The target is bacterial aspartate 1-decarboxylase.

Target sequence: MPVSVEVLYSKIHRAVVTDANLNYQGSITIGKSLAQAAHLHPWMKVDVLNVNNGARFTTYVIVSEEEGTICVNGAASRLVHVGDVVIIVAYALMDLEQVRQHQPFIVFVGDNNQIKENDV

Starting minibinder: GEERARAHARRQVANLDRLARNKEESPEDLRRVAGVVFNYLLRKDPEKARAFVEELPSVPVLREKAAYLRGQQ

Predicted complex (target, then binder):
Amino acid sequence: MPVSVEVLYSKIHRAVVTDANLNYQGSITIGKSLAQAAHLHPWMKVDVLNVNNGARFTTYVIVSEEEGTICVNGAASRLVHVGDVVIIVAYALMDLEQVRQHQPFIVFVGDNNQIKENDV
Amino acid sequence: GEERARAHARRQVANLDRLARNKEESPEDLRRVAGVVFNYLLRKDPEKARAFVEELPSVPVLREKAAYLRGQQ
Repeated sequence: MPVSVEVLYSKIHRAVVTDANLNYQGSITIGKSLAQAAHLHPWMKVDVLNVNNGARFTTYVIVSEEEGTICVNGAASRLVHVGDVVIIVAYALMDLEQVRQHQPFIVFVGDNNQIKENDV
Repeated sequence: GEERARAHARRQVANLDRLARNKEESPEDLRRVAGVVFNYLLRKDPEKARAFVEELPSVPVLREKAAYLRGQQ
């Protein structure tokens, strides 16, 4: 029987929370360029890990034209403060045999949550 | 208002100061966080941005960054 497993699909490493909005539907709003670099599309499920307080929560992606945005919306906003550092991860369901060929998309950020080029 | 902006700035900078004193974030990462927060505040509430950059030097590793950000205004 073929086995499918969840594997890391993409990660935005140590972005900074720019806003938290309790009075909006649950989601995380991510600036367009960063979302594109991480191969994140609207409605995709992500986990958010807060480096500052250790919280981990699940939500879905919304994309904004406002570059650099990392805004946590809804009840999860109580788990962050502006300035907190977060790791945003998405998982994909993949056939086990394909995992060896898999390379996740890993995005590092610099000033204003802009994409930071890394050496390979 | 202005009082609210100063209170906001003190809370934000106190968090950075704690991270620096506990050595939980590198000085380079703290400078990056300060820059991101400043630029966000500048777009949303310039009074808070000004108060934030005025308070930043209270954290020694952020003094040069504060001067840089102040020059960007």

Every structure and every shift in binding described here is computed, not measured.

## Trial 1: R32D/V33W

Both changes sit in the binder's second helix. Arg32 hydrogen-bonds to the backbone of target Arg14 and rests against Gly110, while binder Val33 meets target Val16. Predicted binding falls far below the baseline, meaning the best design so far, here the starting one. The variant cannot be placed reliably on the target. Either the reversed charge or the bulky tryptophan could be responsible.

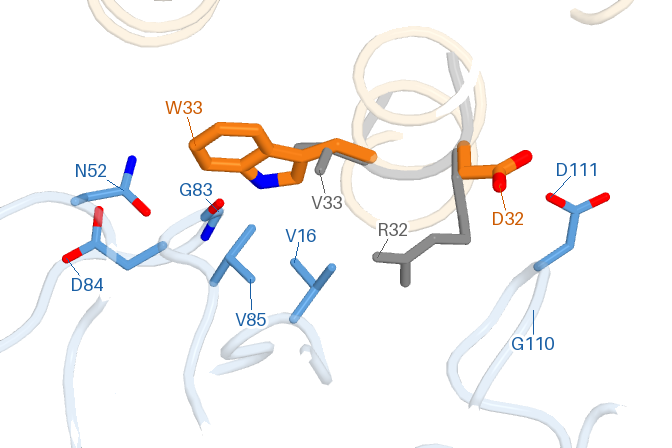
R32D/V33W laid onto the earlier pose, with old side chains gray, new ones orange and target residues, including Val16 and Gly110, blue. In every panel, a dashed line is a polar contact in that particular model; the description keeps to bonds found in a majority of the models.

## Trial 2: V33T/R43Y

Binder Val33 lies against target Val16, and Arg43, farther along the binder's second helix, grazes target Glu66 and Glu67. The pair greatly weakens predicted affinity. No dependable binding geometry emerges. A hydroxyl may suit the greasy Val16 surface poorly, or the glutamates may favor a positive neighbor.

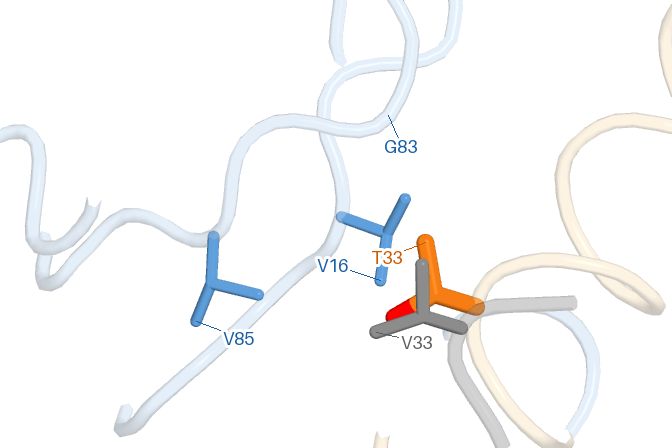
V33T beside target Val16, Gly83 and Val85.

## Trial 3: Y40Q

Tyr40, on the binder's second helix, covers target Thr18, Asp19 and Val82. Glutamine here strongly destabilizes the modelled complex, leaving the binder's position uncertain. A flexible amide probably cannot replace the broad surface of an aromatic ring.

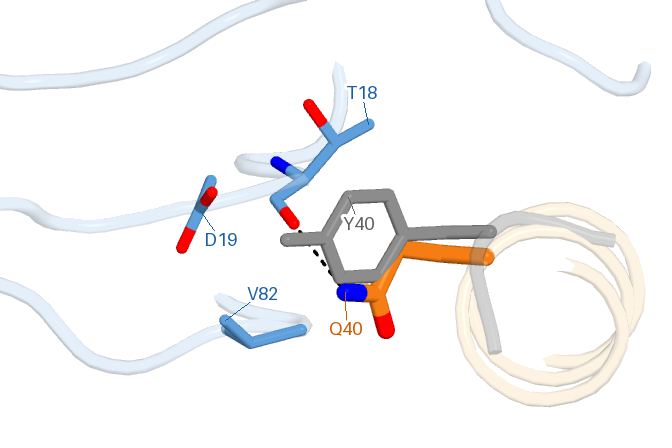
Y40Q with target Thr18, Asp19 and Val82.

## Trial 4: E25N/V37F

Glu25, in a binder loop, forms a salt bridge with target Arg14, and second-helix Val37 skims target Val16 and Gly83. Predicted binding is about flat, so the baseline stays.

The binder shifts: Asn25 hydrogen-bonds to target Asn52, and Phe37 reaches target Thr18 and Val82. Binder Arg18 and Arg32 gain hydrogen bonds to target His81 and the Val109 backbone, respectively. These gains may just offset the lost salt bridge.

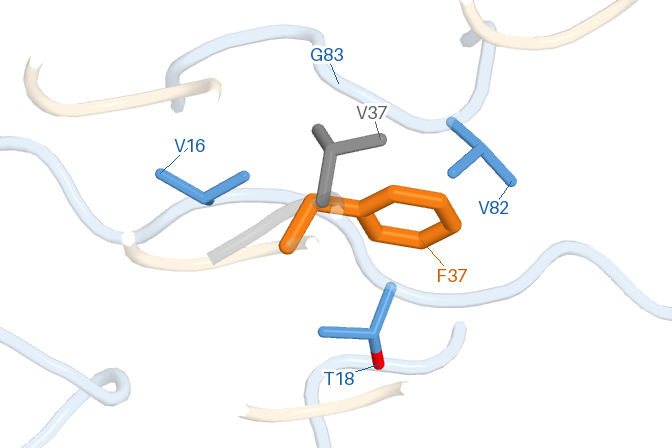
V37F among target Val16, Thr18, Val82 and Gly83.

## Trial 5: V33I/N39G

On the binder's second helix, Val33 touches target Val16, and Asn39 leans on and hydrogen-bonds to target Asn112. Together the changes greatly improve predicted affinity, and both enter the baseline.

Ile33 spans target Val16, Gly83 and Val85, while Gly39 makes no lasting contact. Elsewhere, binder Asn15 meets target His81, binder Arg18 forms a salt bridge with target Asp84, and binder Glu25 hydrogen-bonds to target Asn52. Fuller hydrophobic packing, a closer-seated helix or both could explain the gain.

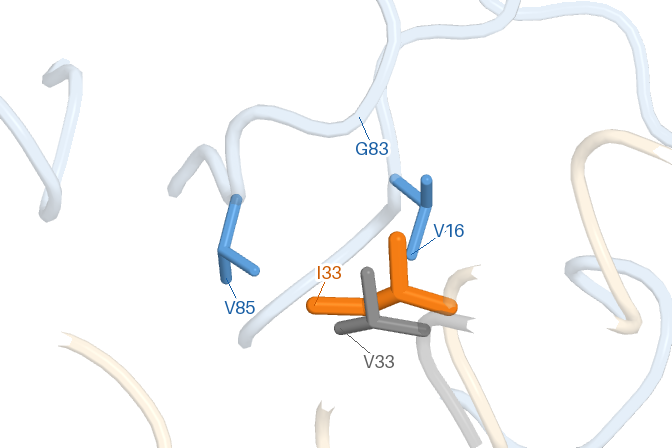
V33I facing target Val16, Gly83 and Val85.

## Trial 6: G39A

This change adds a methyl group to binder Gly39, which has no regular partner on the target. The modelled complex is sharply destabilized. Ala39 only brushes target Asn112, so the contacts explain little. Alanine normally suits helices better than glycine, which suggests that space at this spot matters more than helix preference.

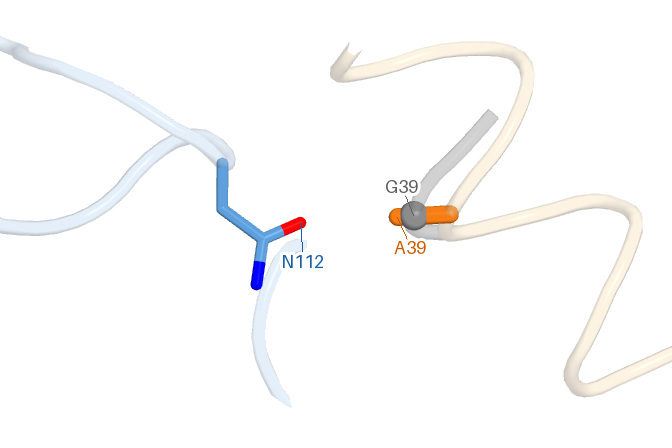
G39A next to target Asn112.

## Trial 7: L19H/R43S

Leu19, in the binder's first helix, rests on target Asn52, and binder Arg43 now hydrogen-bonds to the backbone of target Glu67. Predicted binding drops steeply, with no trustworthy placement of the binder. Serine is probably too short for that backbone bond, though histidine may share the blame.

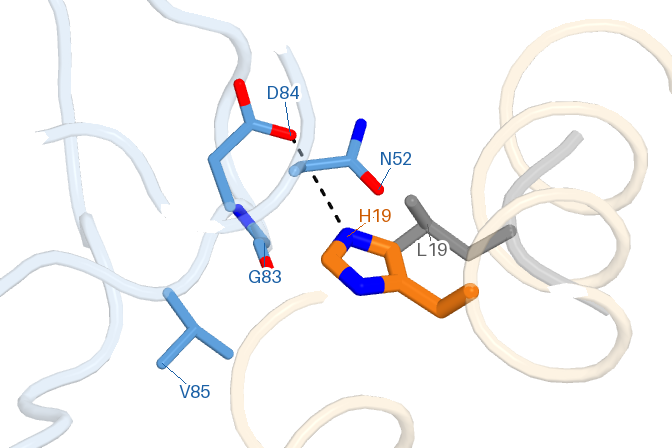
L19H near target Asn52, Gly83, Asp84 and Val85.

## Trial 8: R43K

Binder Arg43, with its bond to the target's Glu67 backbone, becomes another positive residue. Predicted affinity is much weaker. Lys43 loses the hydrogen bond and makes only glancing contact with target Glu66 and Glu67. Charge alone seems insufficient; arginine's reach and hydrogen-bonding geometry likely matter.

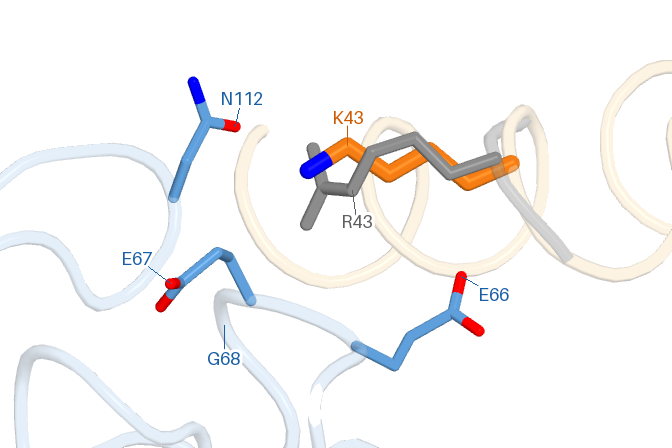
R43K with target Glu66, Glu67, Gly68 and Asn112.

## Trial 9: E25R/Y40R

Binder Glu25 pairs with target Arg14 and bonds to Asn52. Binder Tyr40 now lies across target Thr18, Asp19 and Thr69, hydrogen-bonding to Asp19. The changes destabilize the modelled complex.

The binder docks differently. Its Arg25 bonds to target Asn113 and the Arg14 and Gly110 backbones, and touches Val16. Its Arg40 forms a salt bridge with target Asp19, bonds to the Ala20 backbone and touches Val82. These new contacts apparently do not repay the loss of the original arrangement.

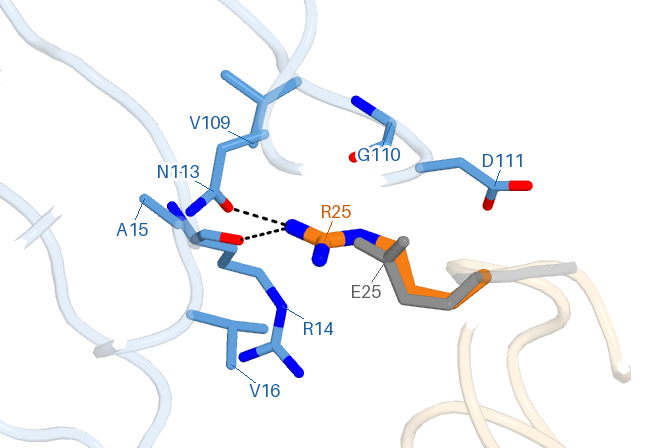
E25R, with the old binder laid onto the new pose, near target Arg14, Val16, Gly110 and Asn113.

## Trial 10: R32T

In the current baseline, binder Arg32 sits close to another positive charge, target Arg14. With threonine, predicted binding is far lower, and no reliable arrangement is found. Removing a repulsion might be expected to help, so the contacts do not explain this result.

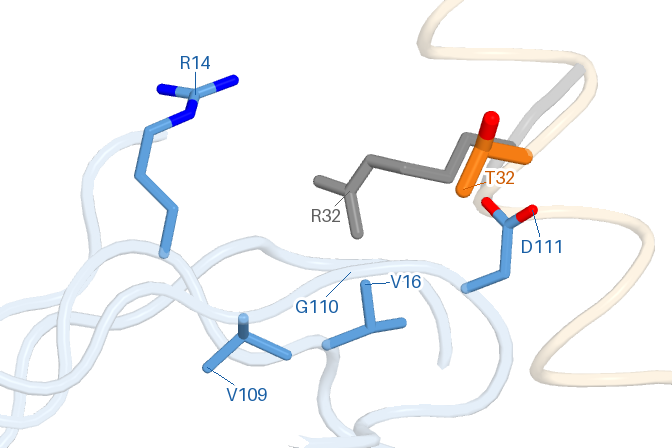
R32T near target Arg14, Gly110 and Asp111.

## Trial 11: Q12I

Gln12, in the binder's first helix, sits against target Val82. Isoleucine improves predicted affinity and joins the baseline. Ile12 keeps the same partner, so the benefit probably comes from matching a hydrophobic valine with a hydrophobic side chain in place of a polar amide.

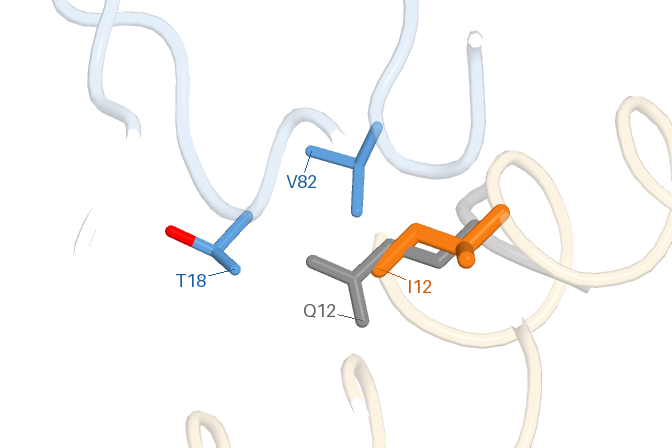
Q12I beside target Thr18 and Val82.

## Trial 12: L19M/V36T

Binder Leu19 touches target Asn52, while second-helix Val36 nestles against target Val16, Asn112 and Asn113. The pair stabilizes the modelled complex, and both changes are carried forward.

Met19 extends over target Asn52, Gly83 and Asp84. Thr36 still contacts target Val16 and Asn112 and adds a hydrogen bond to the Asn112 backbone, offering a hydroxyl within a valine-like shape. Binder Glu24 also gains a bond to target Asn52. Either change could account for the improvement.

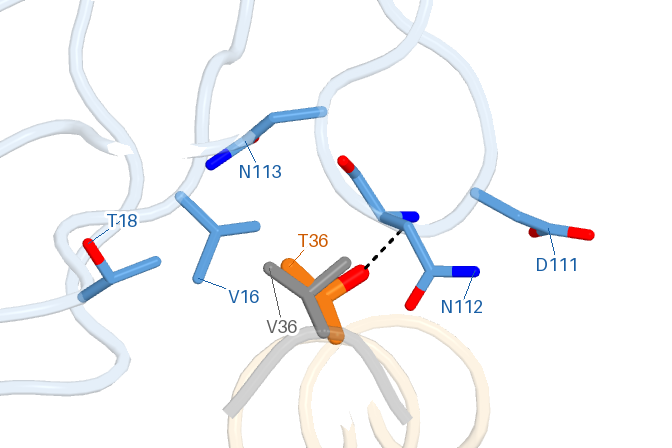
V36T among target Val16, Asn112 and Asn113.

## Trial 13: M19Q/L42A

Binder Met19 covers target Asn52, Gly83 and Asp84; second-helix Leu42 has no persistent target contact. Predicted binding is roughly level, and neither change is kept. Gln19 stays against target Asn52 and hydrogen-bonds to the Gly83 backbone, perhaps trading packing for a polar bond. Binder Ala42 remains uninvolved.

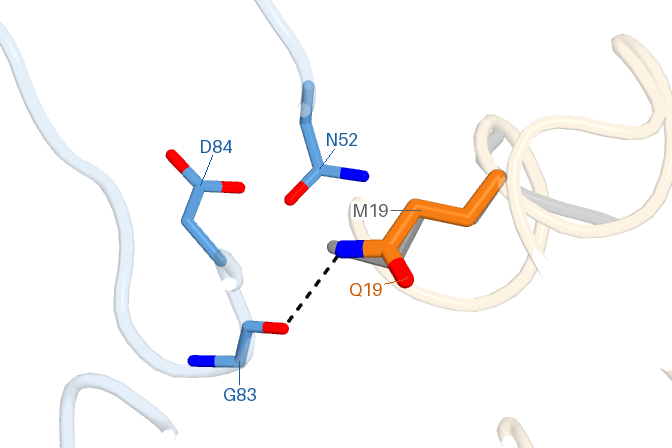
M19Q with target Asn52, Gly83 and Asp84.

## Trial 14: E25Q/Y40T

Binder Glu25 engages target Arg14 and Asn52, and binder Tyr40 covers target Thr18, Asp19 and Thr69. The changes weaken predicted affinity.

Gln25 has only a hydrogen bond to target Arg14, and Thr40 reaches only target Thr18. Binder Lys44 gains a salt bridge to target Asp19, but this seems too little to make up for the missing charge and ring.

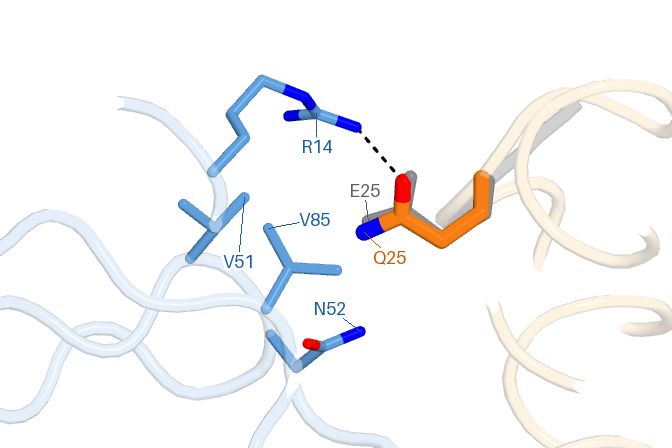
E25Q near target Arg14 and Asn52.

## Trial 15: E24Q/T36K

Glu24, in the binder's loop, hydrogen-bonds to target Asn52. Binder Thr36 fits against target Val16 and Asn112, bonding to the latter's backbone. The modelled complex becomes far less stable.

Gln24 still engages target Asn52, now through that residue's backbone. Lys36 keeps target Val16 but leaves Asn112 for Asp111 and the Gly110 backbone. Binder Arg18 and Met19 lose target Asp84, and binder Arg32 loses target Asp111. The long lysine may be disturbing the wider fit, though it is not tested alone.

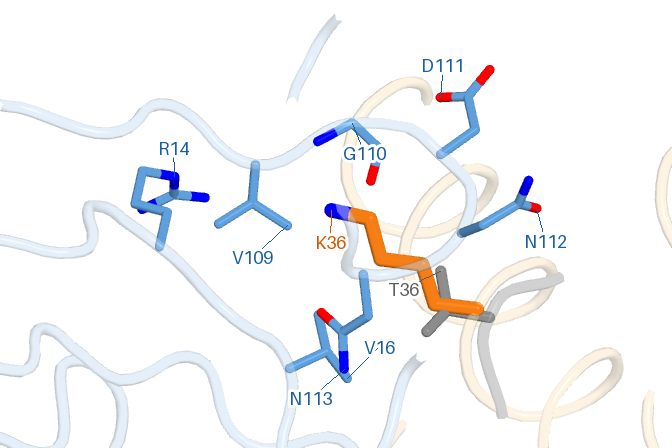
T36K among target Val16, Gly110, Asp111 and Asn112.

## Trial 16: M19K

Binder Met19 lies along target Asn52, Gly83 and Asp84. Lysine leaves predicted binding about flat, so methionine stays. Lys19 touches target Asn52 and forms a salt bridge with Asp84, but binder Arg18 loses its own bridge there, and binder Glu24 loses its bond to target Asn52. This looks like an even exchange.

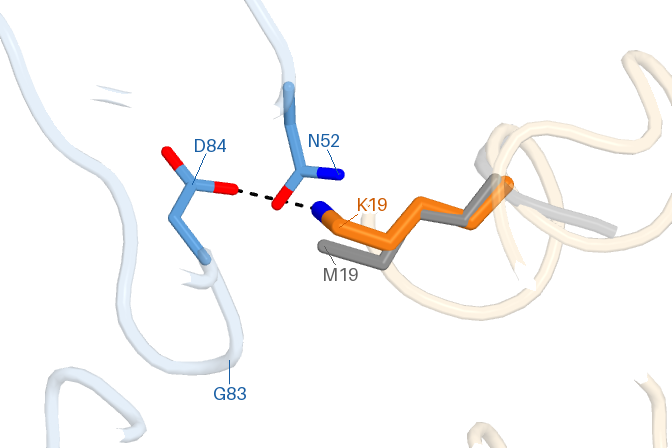
M19K beside target Asn52, Gly83 and Asp84.

## Trial 17: I12L/R32L

Binder Ile12 contacts target Val82, and binder Arg32 now leans on target Asp111. The two leucines lower predicted affinity. Leu12 still meets target Val82, whereas Leu32 hardly reaches target Asp111. Losing arginine is the likelier cause, given R32T, although the altered shape at position 12 could contribute.

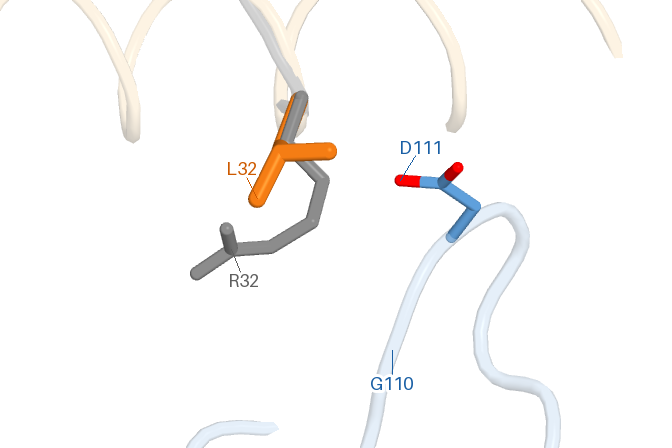
R32L near target Gly110 and Asp111.

## Trial 18: I33V/K44R

Binder Ile33 spans target Val16, Gly83 and Val85, and second-helix Lys44 forms a salt bridge with target Glu66. The modelled complex is about as stable as before, and the baseline stands.

Arg44 preserves the bridge, while Val33 gives up target Val85. Tolerance of valine hints that N39G mattered in trial 5, but the different background and accompanying K44R leave that uncertain.

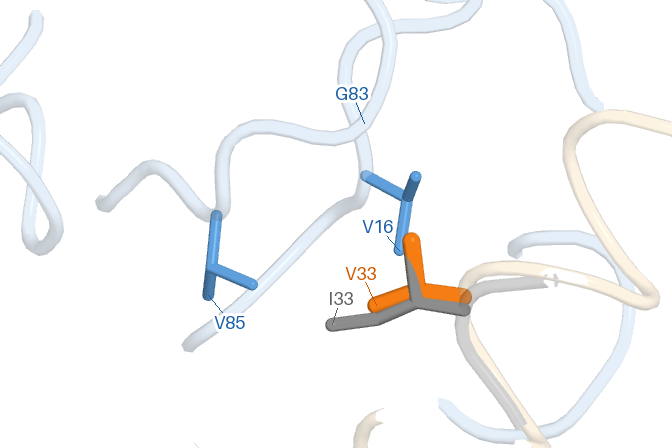
I33V facing target Val16, Gly83 and Val85.

## Trial 19: R4E/K65Y

Arg4 and Lys65, in the binder's first and fourth helices, make no sustained contact with the target. Predicted binding holds about steady, and neither change is kept. The new residues also stay clear of the interface, which probably explains the indifference.

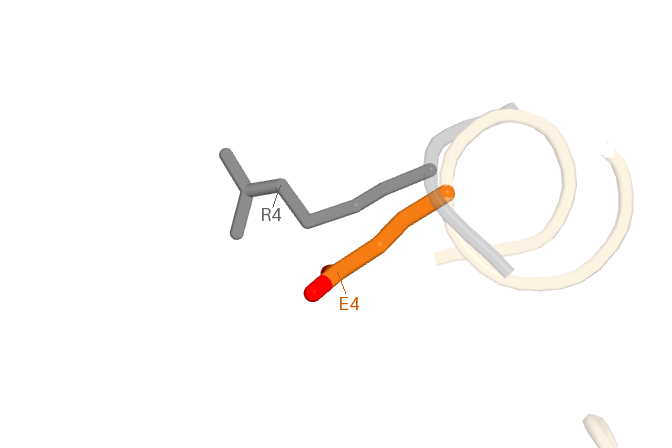
R4E, with no target residue close enough to draw.

## What this target wants

The best design carries Q12I/L19M/V33I/V36T/N39G. It is predicted to bind far better than the start, with a confidently modelled interface.

Final sequence: GEERARAHARRIVANLDRMARNKEESPEDLRRIAGTVFGYLLRKDPEKARAFVEELPSVPVLREKAAYLRGQQ

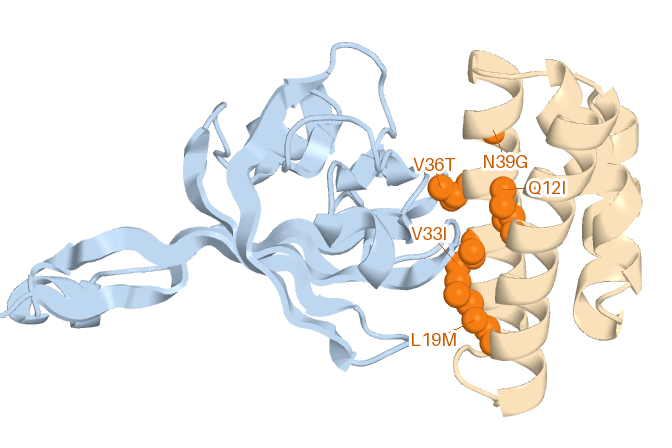
The final complex, with the target pale blue, the binder pale orange and side chains that differ from the start as orange spheres.

The predictions favor modest hydrophobic side chains over the target's valines: binder Ile12 and Val37 on target Val82, and isoleucine or valine at binder position 33 on target Val16. Along the binder's second helix, they favor glycine at 39, a small hydrogen-bonding threonine at 36 beside target Asn112, and aromatic Tyr40 over target Thr18 and Asp19. Binder position 19 accepts long, flexible methionine, glutamine or lysine.

Around that core, the favored salt bridges join binder Glu25 and Asp29 to target Arg14, binder Arg18 to target Asp84, and lysine or arginine at binder position 44 to target Glu66. Arginine is preferred at binder positions 32 and 43, beside target Asp111 and the Glu67 backbone.

The clearest changes to avoid are R32T, G39A, Y40Q and R43K, each predicted to be very costly alone. Tryptophan or threonine at 33 and lysine at 36 also look unfavorable, though they appear only alongside other changes.